Side-chain replacements in a nanobody against UPF0179 protein MMINT_15080

An arginine in a loop, just past the end of a strand, is the most distinctive residue of this site on the archaeal UPF0179 protein MMINT_15080. The site also includes several hydrophobic side chains and a few acidic ones. The binder is a 115-residue nanobody, numbered sequentially rather than by an antibody scheme. All structures and binding outcomes here are computed predictions, not measurements.

Target sequence: MVVVTLIGEDFAEVGKTFVFRGPITECRDCKLKGICFNLDAGCRYCVKEVRDVHHECRIHEGGVRAAEVEKLNINGAVPKKYALEGSTLSFNPTECSQIGCENYRLCHPTGVTKGMRFKIISADGELDCPAGQRMVKVILE

Starting nanobody, the first running best: QLQLVESGGGLVQAGGSMRLSCAASRNIRGYITGWHRQAPGKQRELVAKIALDKTEYADSVKGRFTISRDNTKNTVYLQMNSLKVEDTAVYYCAAEHLIYDVEYWGQGTQVTVSS

Predicted structure:
């Protein structure tokens, strides 16, 4: 499913991907923010089409341009006992004190909060977890 | 797309001062910009960063280093005072987009502090 949004001119190119970090307070008084920030924070998007609608913007050089974007799947990790392809789960980020862990962003995907529900479309490969937890790489929809 | 070019590095005596510049090829208003450094045998670490209205510094440089930004010149500065031998490193300019998870890095400039 595609969403119509306003994205920075530099990113308004078919096939370009980006992760939307979330709304910023610098735009709190901007009348267009509802269209710029109508995406899910922490999710990766791909530009599917660029529209001929442009607005000036104080943040994005060259302004913002209307585009149709599609949310890409999320790469994550879940405990092995929940890693069943085709199942739906409520994501519960692992409590972990390993600050320098190379797998951190799989276990704590940006923009994913406790209780968000996903379908597991792929579950393959146990992580090399320094804390000894049995975690499986997943692709979430 | 965003190019960052550092300048101003070189050799300086301990206790001295040096100013680094980072010229951006485009407007940097939409970015968190800053400086990182990497000493020989160590991991790259944040030194200082600046956004539209906020600055942050590593504890090891607070009170000695000042980051500033001139949006009309698309340039980020790092004023380094009271330099110590342990400040010796390659200093990298970095820009991280405020809204998207995209970052750019410069090639780095060497700063060498001699005793």
């Amino acid at each position: 499913m595609v969403v119509v949004t306003l994205i920075g001119e530099d990113f308004a190119e078919v096939g370009k991907t980006f992760v939307f970090r979330g709304p910023i307070t610098e735009c709190r008084d901007c009348k267009l923010k509802g269209i710029c920030f109508n995406l899910d924070a922490g999710c990766r998007y791909c530009v599917k089409e660029v529209r001929d609608v442009h607005h000036e913007c104080r943040i994005h050089e060259g302004g913002v341009r209307a585009a149709e974007v599609e949310k890409l799947n999320i790469n994550g990790a879940v405990p092995k006992k929940y890693a069943l392809e085709g199942s739906t789960l409520s994501f519960n980020p692992t409590e972990c004190s390993q600050i320098g862990c190379e797998n951190y962003r799989l276990c704590h995907p940006t923009g994913v909060t406790k209780g968000m529900r996903f379908k597991i479309i792929s579950a393959d490969g146990e992580l090399d977890c320094p804390a000894g937890q049995r975690m499986v790489k997943v692709i979430l929809e | 797309q965003l190019q960052l070019v550092e300048s101003g590095g070189g050799l300086v005596q301990a206790g001295g001062s040096m100013r680094l510049s980072c010229a951006a090829s485009r407007n940097i208003r939409g970015y968190i910009t800053g400086w990182h450094r990497q000493a020989p045998g160590k991991q790259r670490e944040l030194v200082a960063k600046i956004a539209l209205d906020k600055t942050e510094y590593a504890d090891s440089v607070k009170g000695r280093f000042t980051i500033s930004r001139d949006n009309t010149k698309n340039t980020v500065y790092l004023q380094m005072n009271s330099l110590k031998v342990e400040d010796t490193a390659v200093y990298y300019c970095a820009a991280e987009h405020l809204i998207y998870d995209v970052e750019y890095w410069g090639q780095g400039t060497q700063v060498t502090v001699s005793s």

Problem: In the binder's CDR3 loop, Ile99 rests against target Phe20, Ile24, Phe37 and His60, and its backbone pairs with that of target Arg21. Does I99M improve predicted binding?

Solution: No, predicted binding is neither better nor worse, and Ile99 stays. Methionine keeps these contacts except His60, while binder Asp101 moves its salt bridge from target Arg21 to Arg44. The patch seems to tolerate another hydrophobic side chain of similar size.

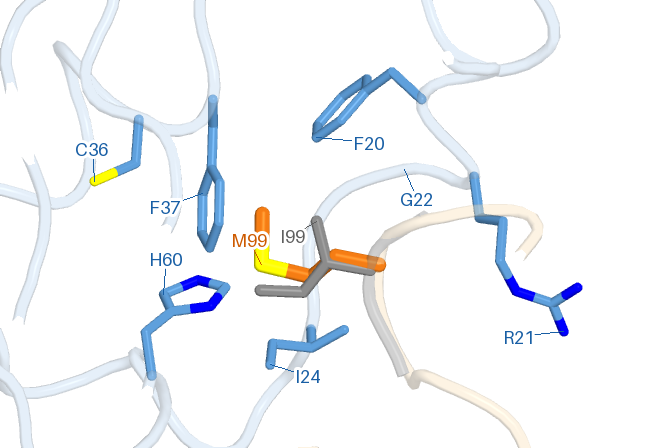
I99M, with the old side chain gray, the new one orange, and target residues including Phe20, Ile24, Phe37 and His60 blue. Throughout, dashed lines are the polar contacts of just the one model drawn; the text counts only contacts that most of the models share.

Problem: In CDR3, His97 makes a backbone hydrogen bond to target Arg21, and Val102 touches target Phe11. Does H97V+V102M leave modeled binding intact?

Solution: No, it severely impairs modeled binding and is dropped. The candidate cannot be placed reliably on the target, so contacts offer no explanation, and neither replacement can be blamed alone.

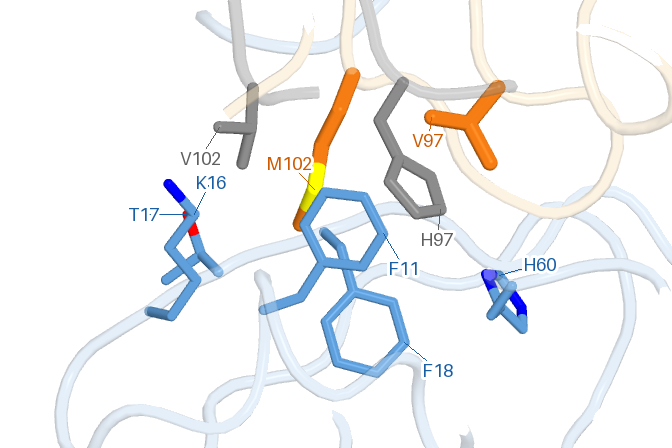
H97V+V102M near target Phe11, Phe18 and His60.

Problem: Ala51 in CDR2 has no lasting contact with the target. Is A51R expected to keep, gain or lose binding?

Solution: It is expected to gain binding, and becomes the running best. Arg51 forms a salt bridge with target Glu26, although binder Arg26 loses its bridge to target Glu61. A long, positive side chain apparently reaches an acid that alanine cannot.

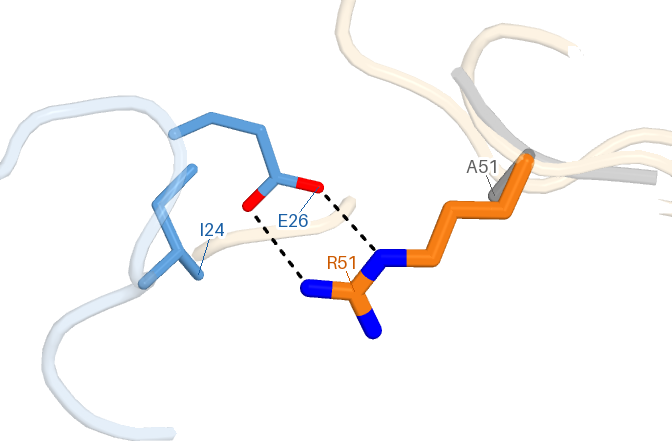
A51R beside target Ile24 and Glu26.

Problem: Next along CDR2, Leu52 lies against target Glu26. What does L52N do to predicted binding?

Solution: It strengthens predicted binding and is carried forward. Asn52 still lies against target Glu26 and adds a hydrogen bond to it. An amide is probably a better neighbor for a carboxylate than leucine's hydrocarbon.

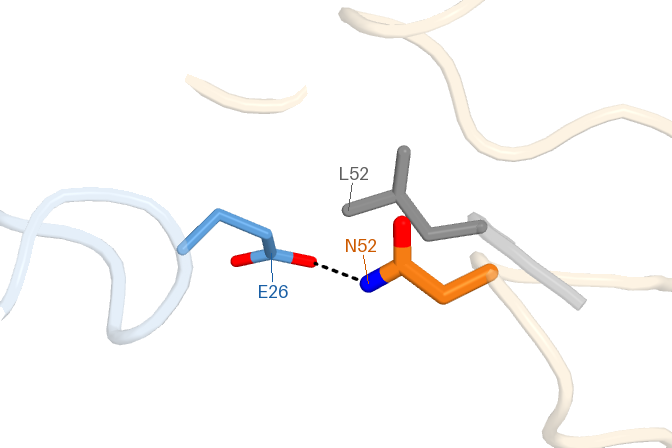
L52N beside target Glu26.

Problem: Binder His97 now touches target Phe11 and retains its backbone hydrogen bond to target Arg21. Does H97Y give better computed affinity than the running best has?

Solution: No, computed affinity is poorer, and histidine stays. Tyr97 contacts target Phe11 and His60 and hydrogen-bonds to the latter, but the bond to Arg21 disappears. The larger ring may make its new contacts at the expense of the loop's backbone position.

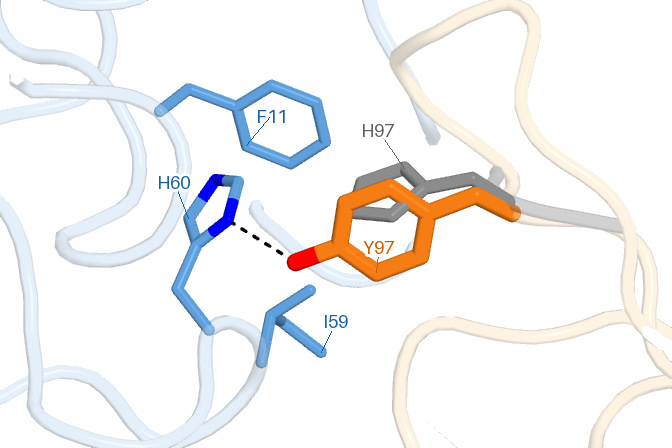
H97Y with target Phe11, Ile59 and His60.

Problem: Binder His97 meets target Phe11, while binder Ile99 occupies the hydrophobic patch around target Phe20 and Phe37. Does H97M+I99W represent a predicted improvement?

Solution: No, it is a large predicted regression and is set aside. Both positions keep their contacts, and Trp99 also reaches target Cys27 and Ile59, so lost contacts do not explain the result. Tryptophan may crowd the patch, but its effect cannot be separated from methionine's.

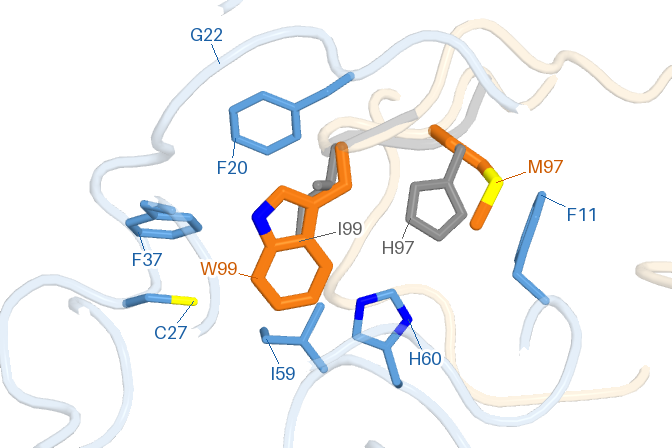
H97M+I99W among target Phe11, Phe20, Cys27, Phe37, Ile59 and His60.

Problem: In CDR1, Arg26 forms a salt bridge with target Asp10 and leans on target Glu61, while binder Ile28 has no consistent target partner. Is binding predicted to survive R26Y+I28L?

Solution: Yes, predicted binding improves, and both replacements join the running best. Tyr26 hydrogen-bonds to target Asp10 and lies against it and Glu61. Binder Arg29 settles against target Arg58, and binder Val102 leaves target Phe11. Tyrosine may fit this acidic surface well, but Leu28, though still without steady contact, could help by shaping the loop.

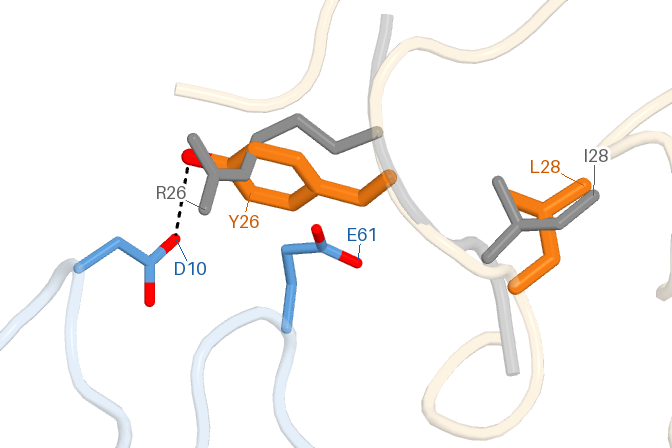
R26Y+I28L with target Asp10 and Glu61.

Problem: Binder Arg51 pairs its charge with target Glu26. Should R51I be expected to keep, gain or lose binding?

Solution: It is expected to lose binding, so arginine remains. Ile51 finds no stable partner, and binder Leu98 also loses touch with target Glu26. As with alanine, a shorter nonpolar side chain seems to offer this acid nothing.

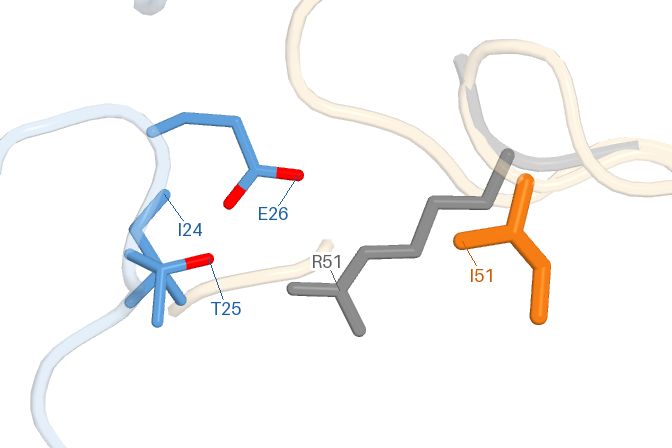
R51I near target Ile24, Thr25 and Glu26.

Problem: Tyr100 in CDR3 nestles among target Phe11, Phe18 and His60 and hydrogen-bonds to the backbone of target Gly8. What does Y100M do to modeled binding?

Solution: It greatly weakens modeled binding, and tyrosine stays. Met100 touches the same rings, plus target Ile7, but loses the bond to Gly8. This pocket probably favors a rigid ring that holds a hydroxyl in place, and methionine supplies neither feature.

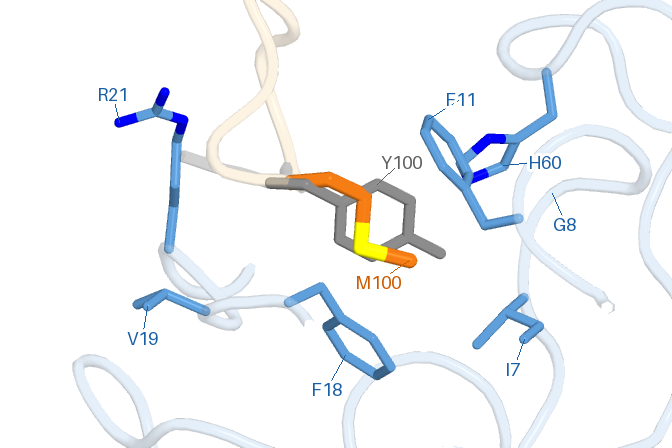
Y100M among target Ile7, Gly8, Phe11, Phe18 and His60.

Problem: Binder Asn52 both touches and hydrogen-bonds to target Glu26. Does N52Y raise predicted affinity above that of the running best?

Solution: No, predicted affinity falls, and asparagine is retained. Tyr52 only grazes target Glu26, while binder Leu98 and Ile99 lose contact with target Glu26 and His60, respectively. Tyrosine can donate a hydrogen bond, but is perhaps too long to place it here.

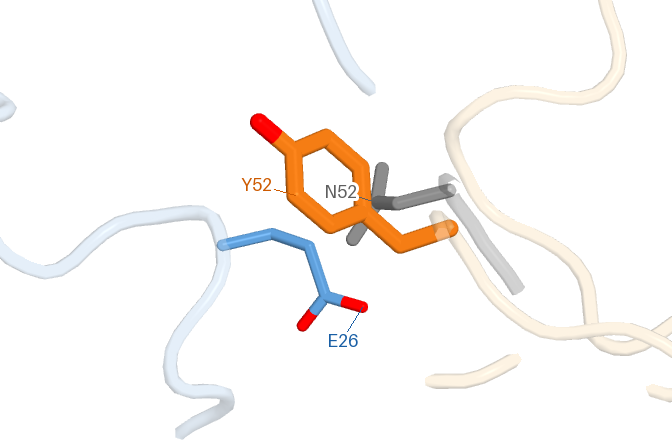
N52Y beside target Glu26.

Problem: In CDR3, Glu96 forms a salt bridge with target Arg21, and Ile99 sits against target Phe20, Ile24, Phe37 and His60. Is E96Y+I99E an improvement in computed binding?

Solution: No, computed binding is far worse, and the pair is dropped. No dependable bound structure emerges. Removing a salt bridge and putting a charge in a hydrophobic patch could each be costly, but their shares are unknown.

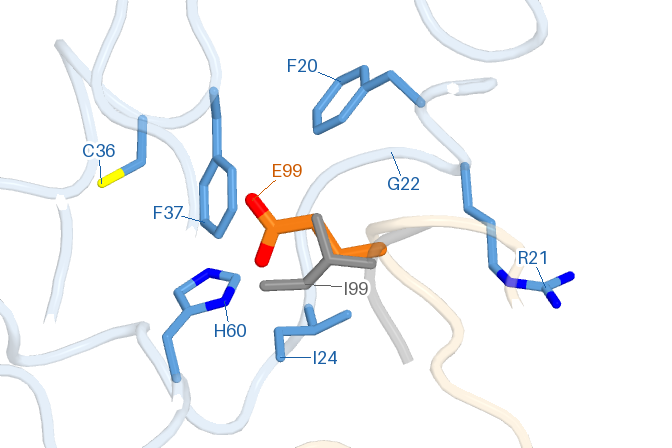
I99E, laid onto the earlier design's pose, with target Phe20, Ile24, Phe37 and His60.

Problem: Asn27 in CDR1 hydrogen-bonds to target Glu61 through both backbone and side chain. Does N27H leave predicted binding intact?

Solution: Yes, predicted binding is essentially untouched, and the running best keeps Asn27. His27 preserves those bonds and adds close contact with target Ile59 and Glu61. This suggests that either polar side chain serves, and that the extra contact adds little.

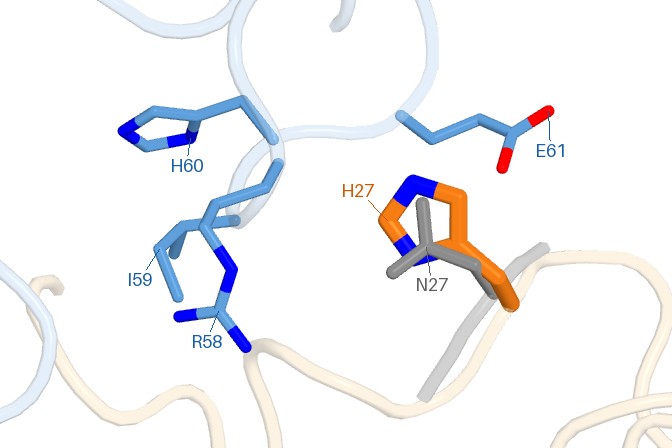
N27H with target Arg58, Ile59, His60 and Glu61.

Problem: Binder Ile99 covers the patch around target Phe20, while binder Asp101 pairs its backbone with target Val19 and its charge with target Arg21. Is I99D+D101E expected to keep, gain or lose binding?

Solution: It is expected to lose binding heavily and is not kept. Its position on the target is too uncertain to read contacts from. Both candidates with an acid at binder position 99 fare this way, suggesting a penalty for burying charge, though neither isolates that replacement.

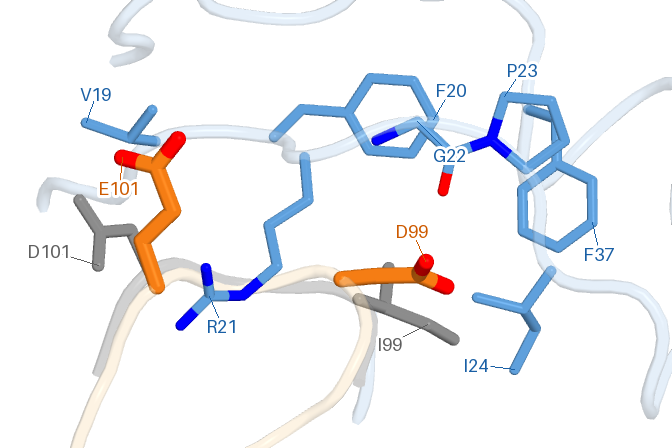
I99D+D101E, laid onto the earlier design's pose, with target Val19, Phe20, Arg21, Ile24 and Phe37.

Problem: Arg51 supplies CDR2's salt bridge to target Glu26. What does R51Y do to predicted binding?

Solution: It weakens predicted binding, so Arg51 stays. Tyr51 touches and hydrogen-bonds to target Glu26, but contacts elsewhere slip, including binder Ile99 with target His60. Arginine outranks alanine, isoleucine and tyrosine here, which points to the value of its charge.

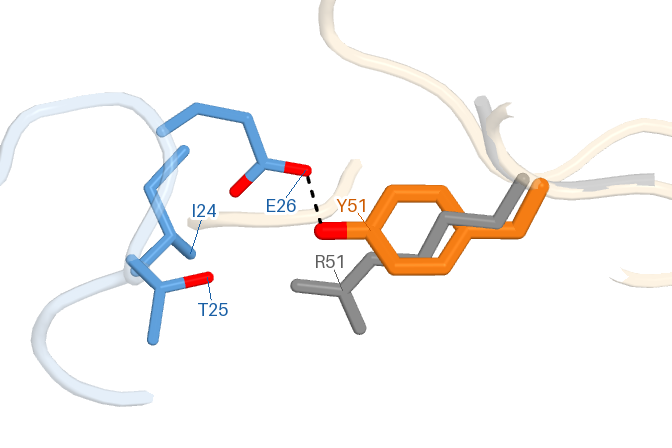
R51Y near target Ile24, Thr25 and Glu26.

Problem: Gly30 in CDR1 just brushes target Ile59, and Asp101 in CDR3 engages target Val19 and Arg21. Does G30M+D101L give better modeled affinity than the running best has?

Solution: No, modeled affinity is much poorer, and the candidate is dropped. Met30 reaches target Ile24, Ile59 and His60, but binder Asn27 loses its backbone bond to target Glu61. Leu101 holds on to target Val19 but gives up the Arg21 salt bridge. A displaced CDR1, the missing charge or both may be responsible.

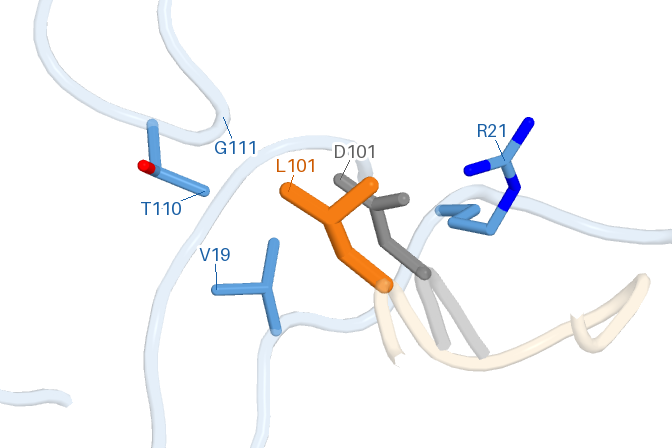
D101L with target Val19, Arg21, Thr110 and Gly111.

The best design overall carries R26Y+I28L+A51R+L52N. Its interface is modeled with confidence, and its predicted binding is far better than the starting nanobody's.

Final sequence: QLQLVESGGGLVQAGGSMRLSCAASYNLRGYITGWHRQAPGKQRELVAKIRNDKTEYADSVKGRFTISRDNTKNTVYLQMNSLKVEDTAVYYCAAEHLIYDVEYWGQGTQVTVSS

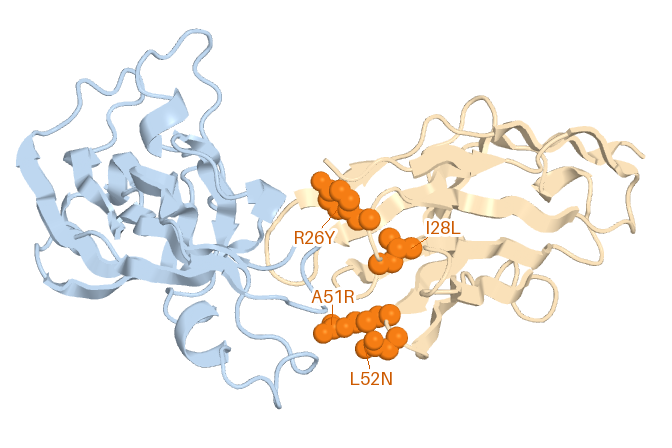
The whole final complex, with the target pale blue, the binder pale orange and side chains that differ from the start as orange spheres.

The predictions favor a binder whose CDR3 carries the center of the interface, pairing its backbone with target Val19 and Arg21. That loop does best with a medium hydrophobic side chain at 99 (isoleucine or methionine), tyrosine at 100 to reach target Gly8, and histidine at 97, while its Glu96 and Asp101 balance the charge of target Arg21.

At the edges, the predictions favor polar partners for the target's acids. Binder Arg51 and Asn52 serve target Glu26, binder Tyr26 (tested only with Leu28) serves target Asp10, and asparagine or histidine at binder position 27 serves target Glu61. They disfavor tyrosine at binder positions 51, 52 and 97, and methionine at 100. On the less certain evidence of paired replacements, they also argue against an acid or tryptophan at 99, bulk at 30, and removing the acids at 96 and 101.